The target is a protein from Puia that contains a secretion system C-terminal sorting domain, and the sequence used may cover only part of it.

Target sequence: MNRNTASSLKFRLAFAALLLLGACANVNAQTAQASTGATPALLLSFDGQVNNGSASLNWVMENETNSKWFVIERAGEMGGYDSISVIYGINNANTTSYTFTDEHMLSGNNYYRLREVDLEGVVRYSKVITLYKNTTEAVAPKMSLYPNPAATTLNFSVESTTPQEVIVQVYNLAGVVLFTTQQQLSIGINQQTIALSGLKNGNYFLKVINREGSLQMVQPFVKMM

The starting design is a minibinder of 63 residues: MRKVRIVWWTEKGNEVSLLFYTDDDDNLENTLYVLSTMPRFRMEINDELVAYKDEDGMHEEEL

Predicted starting complex, target first:
């Protein structure tokens, strides 16, 4: 392979400066002047899918000649887009397929868009795609209730991958919440006990949910004495 | 044209990959230089691994 150091200095400094500047994009509402005779860069597609709790985003560019970077923006249920990564455009005139994997999805709905910034500072947005992180899949086999049927106390065991605060509720078949408490989970298996002495015999549900709604576990149990 | 596939990882561990076709040797050299500044990457040309960087440093396998 040719390693011509003299001819590469300008290109290497330009690339390095561009990557090192990974600074915030200039978010102007200015419309781009469509002034050149060249075929403009075109976002052919922007799609995504969830695999095992991670989002895989893919986009395809055609005639990419004036890209600065793509900012991957994500919003949760509360709204407000955050920049989660900046990917420099390679400016290959042929078709380029980009893929980015978000290993840190928010619980629930995640709204993704690309903010495309060109070298002149012109901003364009992709469509918004919605990807859902299923919290029940992550925790469904991780909560155990015992004994069931229960007499005066119910034990439950819940595994958490993060330290977090949760709300524990007991409710009946009509949806009436009979008992609410707040607990702090540590990483690993957390074992807790609930007194049932104030409940009539019957069928109930135990619900464990965190503040964001990203963790939600519901299991039935029977009180019988 | 050569089929180029590049993979790298952000500091948060998010994977980024590219797929494109090119005959521009200068662009490829500049791209490889930029990749060399990252902690980890893999570069394949025509489905053959030609450069990568891991914890032991950078490796090139061009002929």
């Amino acid at each position: 392979m040719n390693r011509n150091t003299a001819s590469s200095l300008k290109f290497r400094l330009a690339f390095a400066a561009l990557l090192l500047l990974g600074a915030c994009a200039n978010v102007n509402a200015q419309t781009a002047q469509a002034s050149t005779g060249a075929t403009p860069a075109l976002l052919l597609s922007f799609d995504g899918q969830v695999n095992n709790g991670s989002a895989s985003l893919n986009w395809v560019m055609e005639n990419e000649t004036n890209s600065k970077w793509f900012v991957i923006e994500r919003a949760g249920e509360m709204g407000g887009y955050d920049s989660i990564s900046v990917i420099y455009g390679i400016n290959n005139a042929n078709t380029t397929s980009y893929t980015f994997t978000d290993e840190h999805m928010l619980s629930g709905n995640n709204y993704y868009r690309l903010r495309e910034v060109d070298l002149e500072g012109v901003v364009r947005y992709s469509k918004v795609i919605t990807l859902y992180k299923n919290t029940t899949e992550a925790v469904a086999p991780k909560m155990s209730l015992y004994p069931n049927p229960a007499a005066t106390t119910l034990n439950f065991s819940v595994e958490s991958t993060t330290p977090q605060e949760v709300i524990v509720q007991v409710y009946n078949l009509a949806g009436v919440v009979l008992f609410t408490t707040q607990q702090q989970l540590s990483i690993g298996i957390n074992q807790q006990t609930i007194a049932l002495s104030g409940l009539k015999n019957g069928n109930y549900f135990l619900k464990v949910i965190n503040r964001e709604g990203s963790l939600q576990m519901v299991q039935p149990f029977v009180k019988m004495m | 044209m050569r089929k180029v596939r590049i993979v790298w990882w952000t500091e948060k561990g998010n994977e980024v990959s590219l797929l494109f076709y090119t005959d521009d040797d200068d662009n490829l050299e500049n791209t490889l230089y930029v990749l060399s500044t990252m902690p980890r990457f893999r570069m394949e040309i025509n489905d053959e691994l030609v450069a990568y960087k891991d914890e032991d440093g950078m490796h090139e396998e061009e002929l």

The site centres on an exposed strand of the target, around Ser97 to Thr101, flanked by loops, a neighbouring strand and an N-terminal helix. The binder's second strand pairs with it through backbone hydrogen bonds from residues 15, 17 and 19, while the intervening Val16, Leu18 and Phe20 lie against a patch that includes the target's Ile87, Ile90, Tyr98 and Phe100. All structures and outcomes here are computed, and none has been measured in a laboratory.

The first step puts serine in place of the binder's Lys12, and we would expect binding to be weaker than the starting design's. Lys12, in a loop, hydrogen-bonds through its backbone to the target's His104, which serine only grazes. Since serine has the same backbone groups, the loss probably reflects a repositioned loop. The change is dropped.

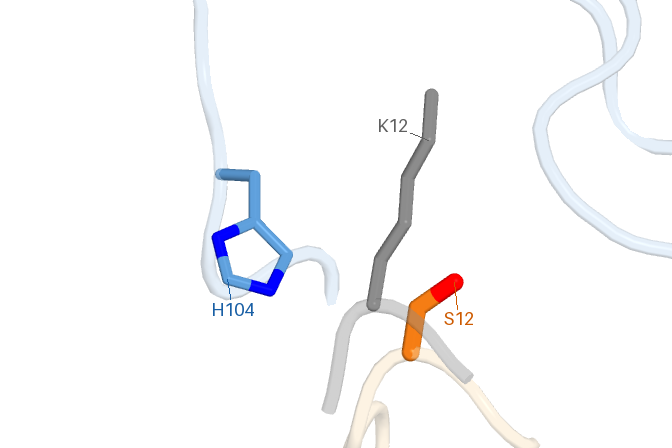
Serine in place of Lys12 beside the target's His104, with the old side chain in gray, the new one in orange and target residues in blue. In every panel, a dashed line is a polar contact in that particular model; the text goes by what most predictions agree on, which may be fewer bonds.

Grafting on lysine in place of Glu15 and isoleucine in place of Val34 is predicted to improve the binder's grip. Residue 15 keeps its backbone pairing with the target's Thr101. In the binder's helix, Val34 only brushes the target's Ala16, whereas the larger isoleucine rests against the target's Tyr88, a suitable partner for a hydrophobic side chain. As the pose shifts, the binder's Asn27 gains a hydrogen bond to the target's Asn91 backbone, and its Tyr33 leaves the target's Arg12. Neither change can be credited alone, and both enter the running best.

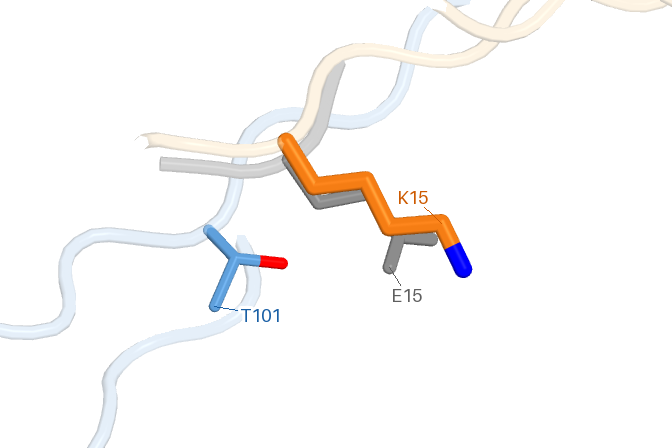
Lysine in place of Glu15, with the target's Thr101.

Should the binder carry phenylalanine in place of Trp8 and glutamine in place of Leu18, its predicted affinity falls sharply. Trp8, on the first strand, covers the target's Ile87, but the smaller ring finds no stable contact. Glutamine still lies against the target's Ile90 and Tyr98, now bringing a polar amide to a hydrophobic surface. The binder's Tyr21 also loses its backbone bond to the target's Asn94. Poorer hydrophobic burial at either position could be responsible, and both changes are discarded.

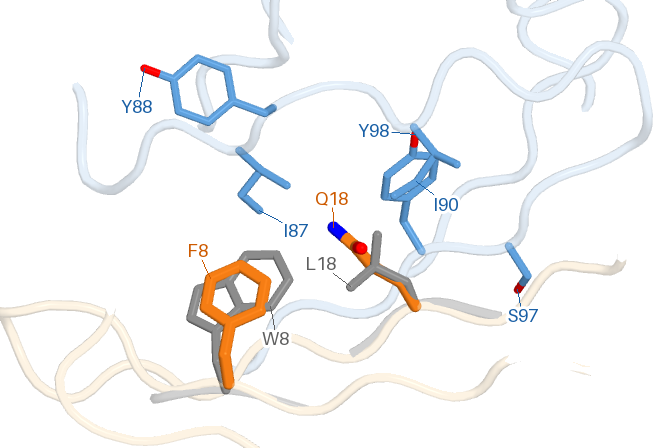
Phenylalanine in place of Trp8 and glutamine in place of Leu18 near the target's Ile87, Ile90 and Tyr98, with the old binder overlaid on the new pose.

With histidine in place of Phe20 and tyrosine in place of Asn27, we would expect far weaker binding than the running best's. Phe20 sits against the target's Ile90, Asn92 and Thr96, and Asn27 bonds to the backbone of Ile90 and Asn91. The variant cannot be placed reliably, so its contacts are unknown. A more polar ring at 20 or a bulkier one at 27 might disturb this shared corner. Neither is kept.

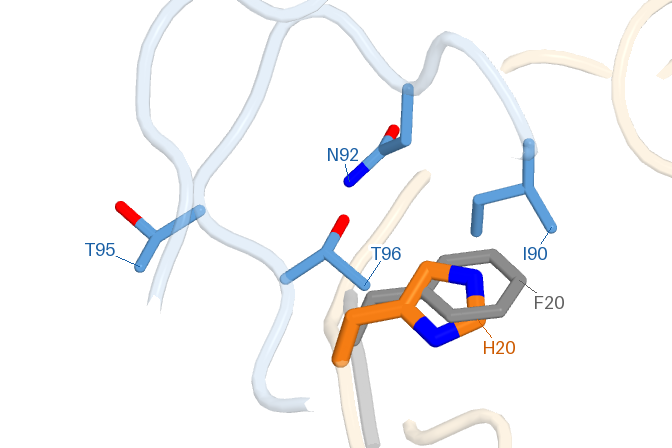
Histidine in place of Phe20 near the target's Ile90, Asn92 and Thr96, with the variant overlaid on the earlier pose.

Introducing glutamate in place of Ser17 tightens the modelled grip. Both residues make the same backbone pairing with the target's Thr99, so although the pose shifts, the contacts do not explain the gain. Glu17 joins the running best.

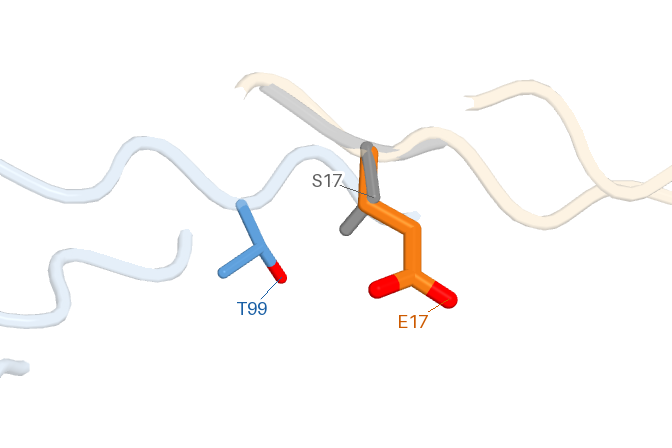
Glutamate in place of Ser17 at the target's Thr99, with the old binder overlaid on the new pose.

If the binder takes histidine in place of Asn14, its affinity is expected to fall. Asn14, at the start of the pairing strand, touches the target's Phe100 and hydrogen-bonds to the backbone of Glu103. Histidine retains only the Phe100 contact, and the binder's Lys12 loses its bond to the target's His104. The compact amide appears to fit here better than a ring, and Asn14 stays.

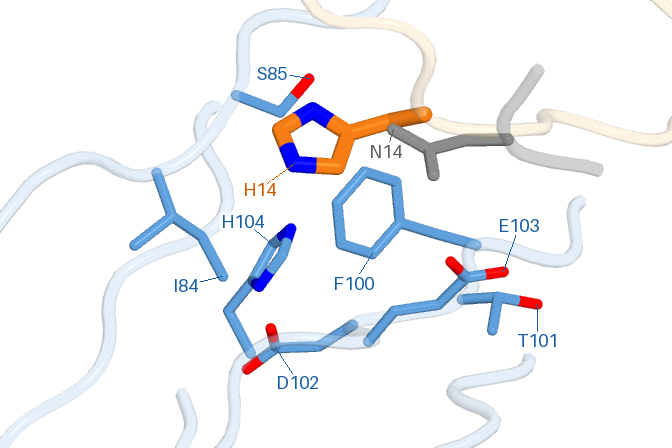
Histidine in place of Asn14, with target residues including Phe100, Glu103 and His104.

For the variant with glutamine in place of Lys12 and histidine in place of Asn14, we would expect binding weaker than the running best's. Gln12 preserves the backbone bond to the target's His104. Histidine now touches the target's Phe100, Asp102 and His104 and bonds to the backbone of Thr101 and Glu103. These richer contacts do not account for the decline, and they suggest that missing hydrogen bonds are not the whole problem with histidine. The pair is set aside.

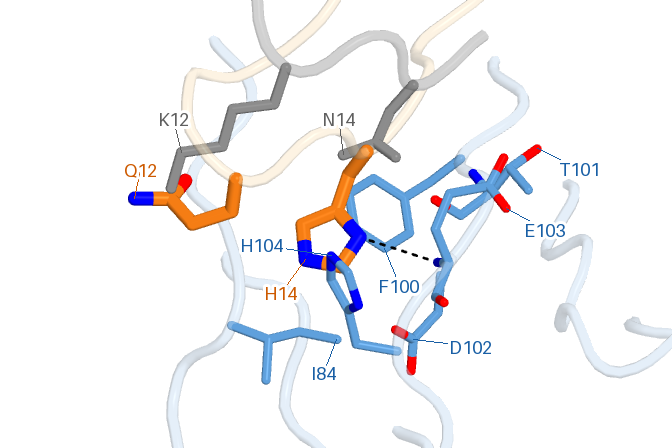
Glutamine in place of Lys12 and histidine in place of Asn14, along the target's Phe100 to His104.

Combining histidine in place of Asn14 with glutamine in place of Thr37 loosens the predicted grip. Residue 37, in the helix, has no lasting target contact in either form. Histidine again lacks the bond to the target's Glu103, while the binder's Lys12 and Val16 lose His104 and Phe100 respectively. The resemblance to histidine alone points to position 14, and neither change is retained.

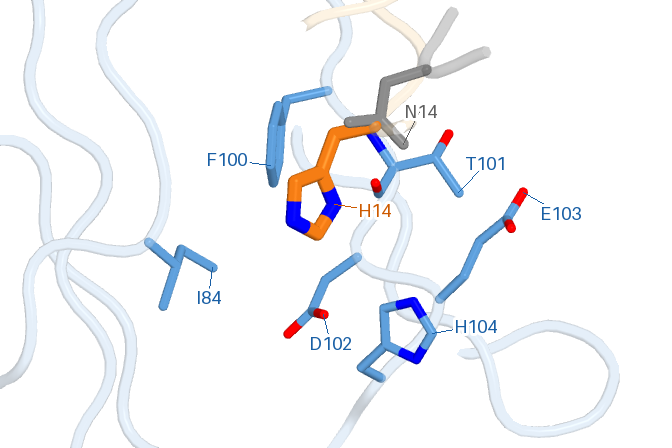
Histidine in place of Asn14, with target residues including Phe100, Thr101 and Glu103.

Should the binder carry lysine in place of Leu19, its computed affinity holds about steady. The backbone pairing with the target's Ser97 survives. This side chain presumably points away from the hydrophobic patch, which would explain why a charge is tolerated. The running best keeps Leu19.

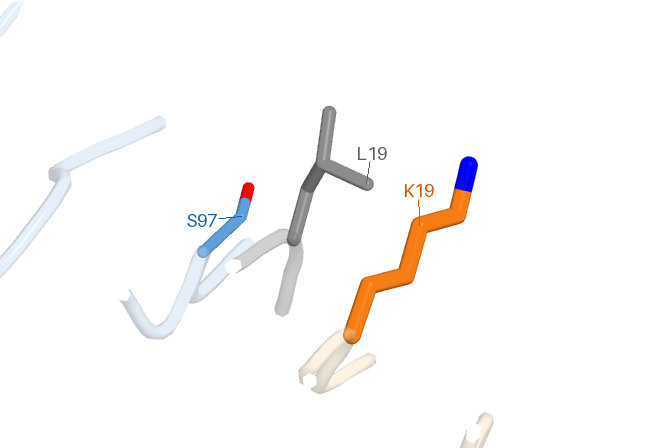
Lysine in place of Leu19, opposite the target's Ser97.

With leucine in place of Asn27 and valine in place of Tyr33, we would expect stronger binding than the running best's. Leucine exchanges hydrogen bonds to the target's Ile90 and Asn91 backbone for side-chain packing against Ile90 and Asn92. Tyr33 has been resting on the target's Ala14, whereas valine only skims Ala16, and the binder's Tyr21 loses its bond to the target's Asn94. Extra hydrophobic cover for Ile90 is a plausible cause, though removing the bulky tyrosine may also help. Both changes are carried forward.

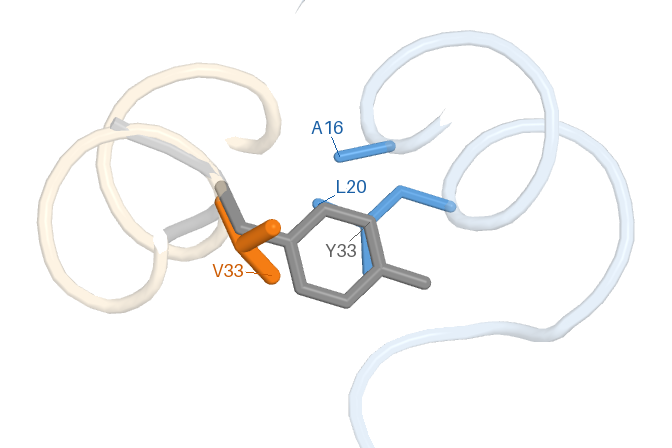
Valine in place of Tyr33 near the target's Ala16 and Leu20, with the old binder overlaid on the new pose.

Grafting on alanine in place of Lys12 and valine in place of Phe20 greatly loosens the modelled grip. Alanine keeps the backbone bond to the target's His104. Valine still meets the target's Ile90 and Asn92 but falls short of Thr96, and the binder's Met1 leaves the target's Asn94. An underfilled space at position 20 is a likely cause, although alanine may contribute. Both are rejected.

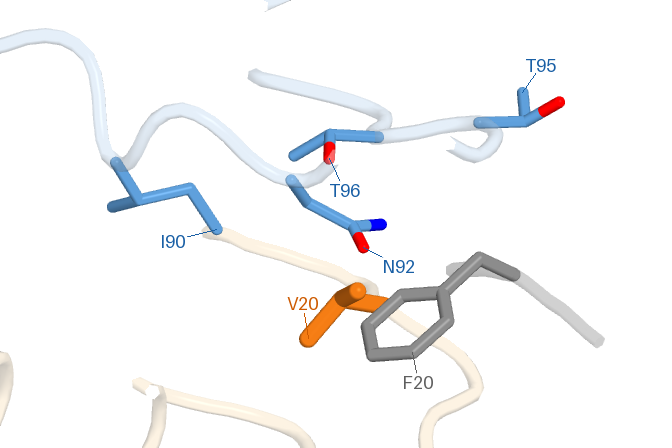
Valine in place of Phe20, with the target's Ile90, Asn92, Thr95 and Thr96.

If the present running best takes glutamine in place of Lys12 and histidine in place of Asn14, its predicted affinity falls. As before, Gln12 holds the target's His104 and histidine contacts the stretch from Phe100 to His104. The binder's Met1 loses the target's Asn94, but the local contacts again offer no explanation. The pair is not adopted.

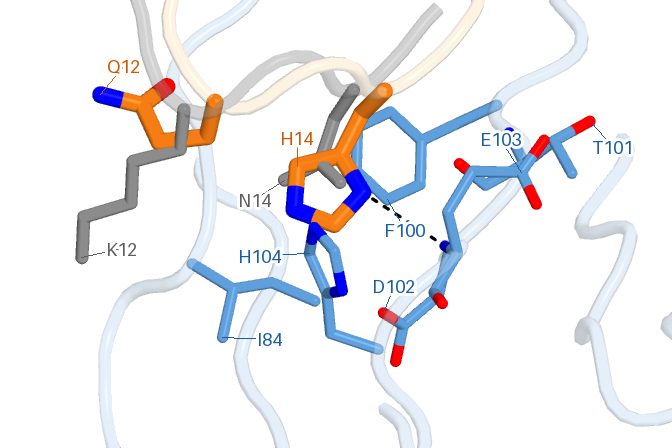
Glutamine in place of Lys12 and histidine in place of Asn14, beside the target's residues from Phe100 to His104.

For histidine in place of Asn14 together with phenylalanine in place of Glu44, we would expect weaker binding than the running best's. Residue 44, on the third strand, stays without a stable target contact. Histidine makes the same extended contacts, and the binder's Met1 again leaves the target's Asn94. Histidine is the likelier cause, given its effect alone, and neither change is kept.

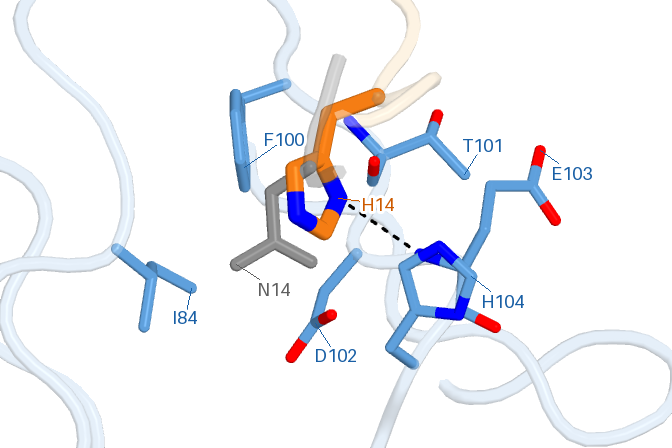
Histidine in place of Asn14, with target residues including Phe100, Asp102 and His104.

Introducing leucine in place of Glu17 is predicted to loosen the grip severely. Glutamate pairs through its backbone with the target's Thr99, whereas the variant has no dependable pose. Because serine and glutamate both support the pairing, this position may need a polar side chain, though no contact shows why. Glu17 remains.

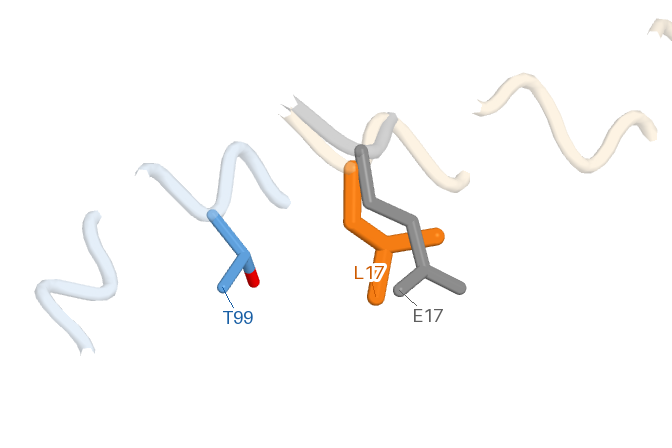
Leucine in place of Glu17 at the target's Thr99, with the variant overlaid on the earlier pose.

Should the binder carry glutamine in place of Glu29 and phenylalanine in place of Glu60, its expected affinity is little changed. Residue 29, in the helix, gives up its contact with the target's Arg12, while residue 60, on the fifth strand and previously unengaged, settles against the target's Leu13. These effects may cancel, or both may be minor. The binder's Met1 loses the target's Asn94 here too, suggesting that this contact matters little. The running best is unaltered.

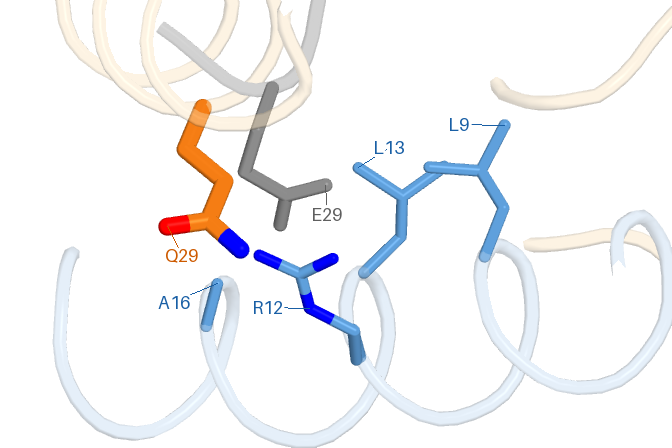
Glutamine in place of Glu29, near the target's Leu9, Arg12, Leu13 and Ala16.

The best design overall carries Lys15, Glu17, Leu27, Val33 and Ile34. It has a confidently modelled interface and is predicted to bind far better than the starting design.

Final sequence: MRKVRIVWWTEKGNKVELLFYTDDDDLLENTLVILSTMPRFRMEINDELVAYKDEDGMHEEEL

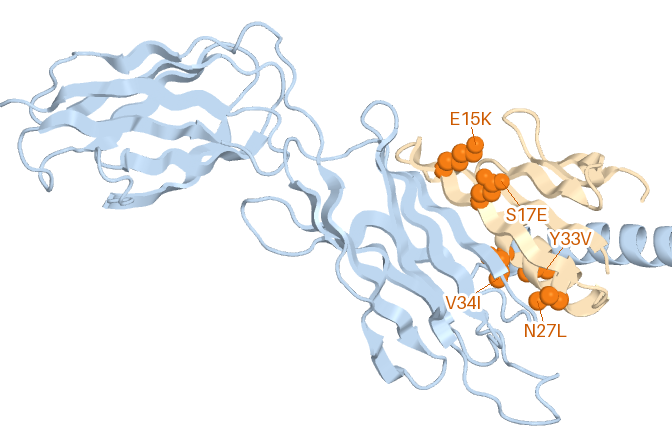
The final complex, with the target in pale blue, the binder in pale orange and side chains that differ from the start as orange spheres.

The predictions favor a binder whose strand pairs with the target's Thr101, Thr99 and Ser97 through positions 15, 17 and 19. Lysine is accommodated at 15 and 19, while 17 does best with glutamate. Alongside, the favored design covers the target's Ile87, Tyr88, Ile90, Tyr98 and Phe100 with hydrophobic side chains: Trp8, Val16, Leu18, Phe20, Leu27 and Ile34. Val16 is never varied, and the evidence for the others comes from paired changes. Near the target's Glu103 and His104, the predictions favor keeping the binder's Asn14 and Lys12. They argue against serine at 12, histidine at 14 and leucine at 17 and, less directly, against smaller or more polar side chains at 8, 18 and 20.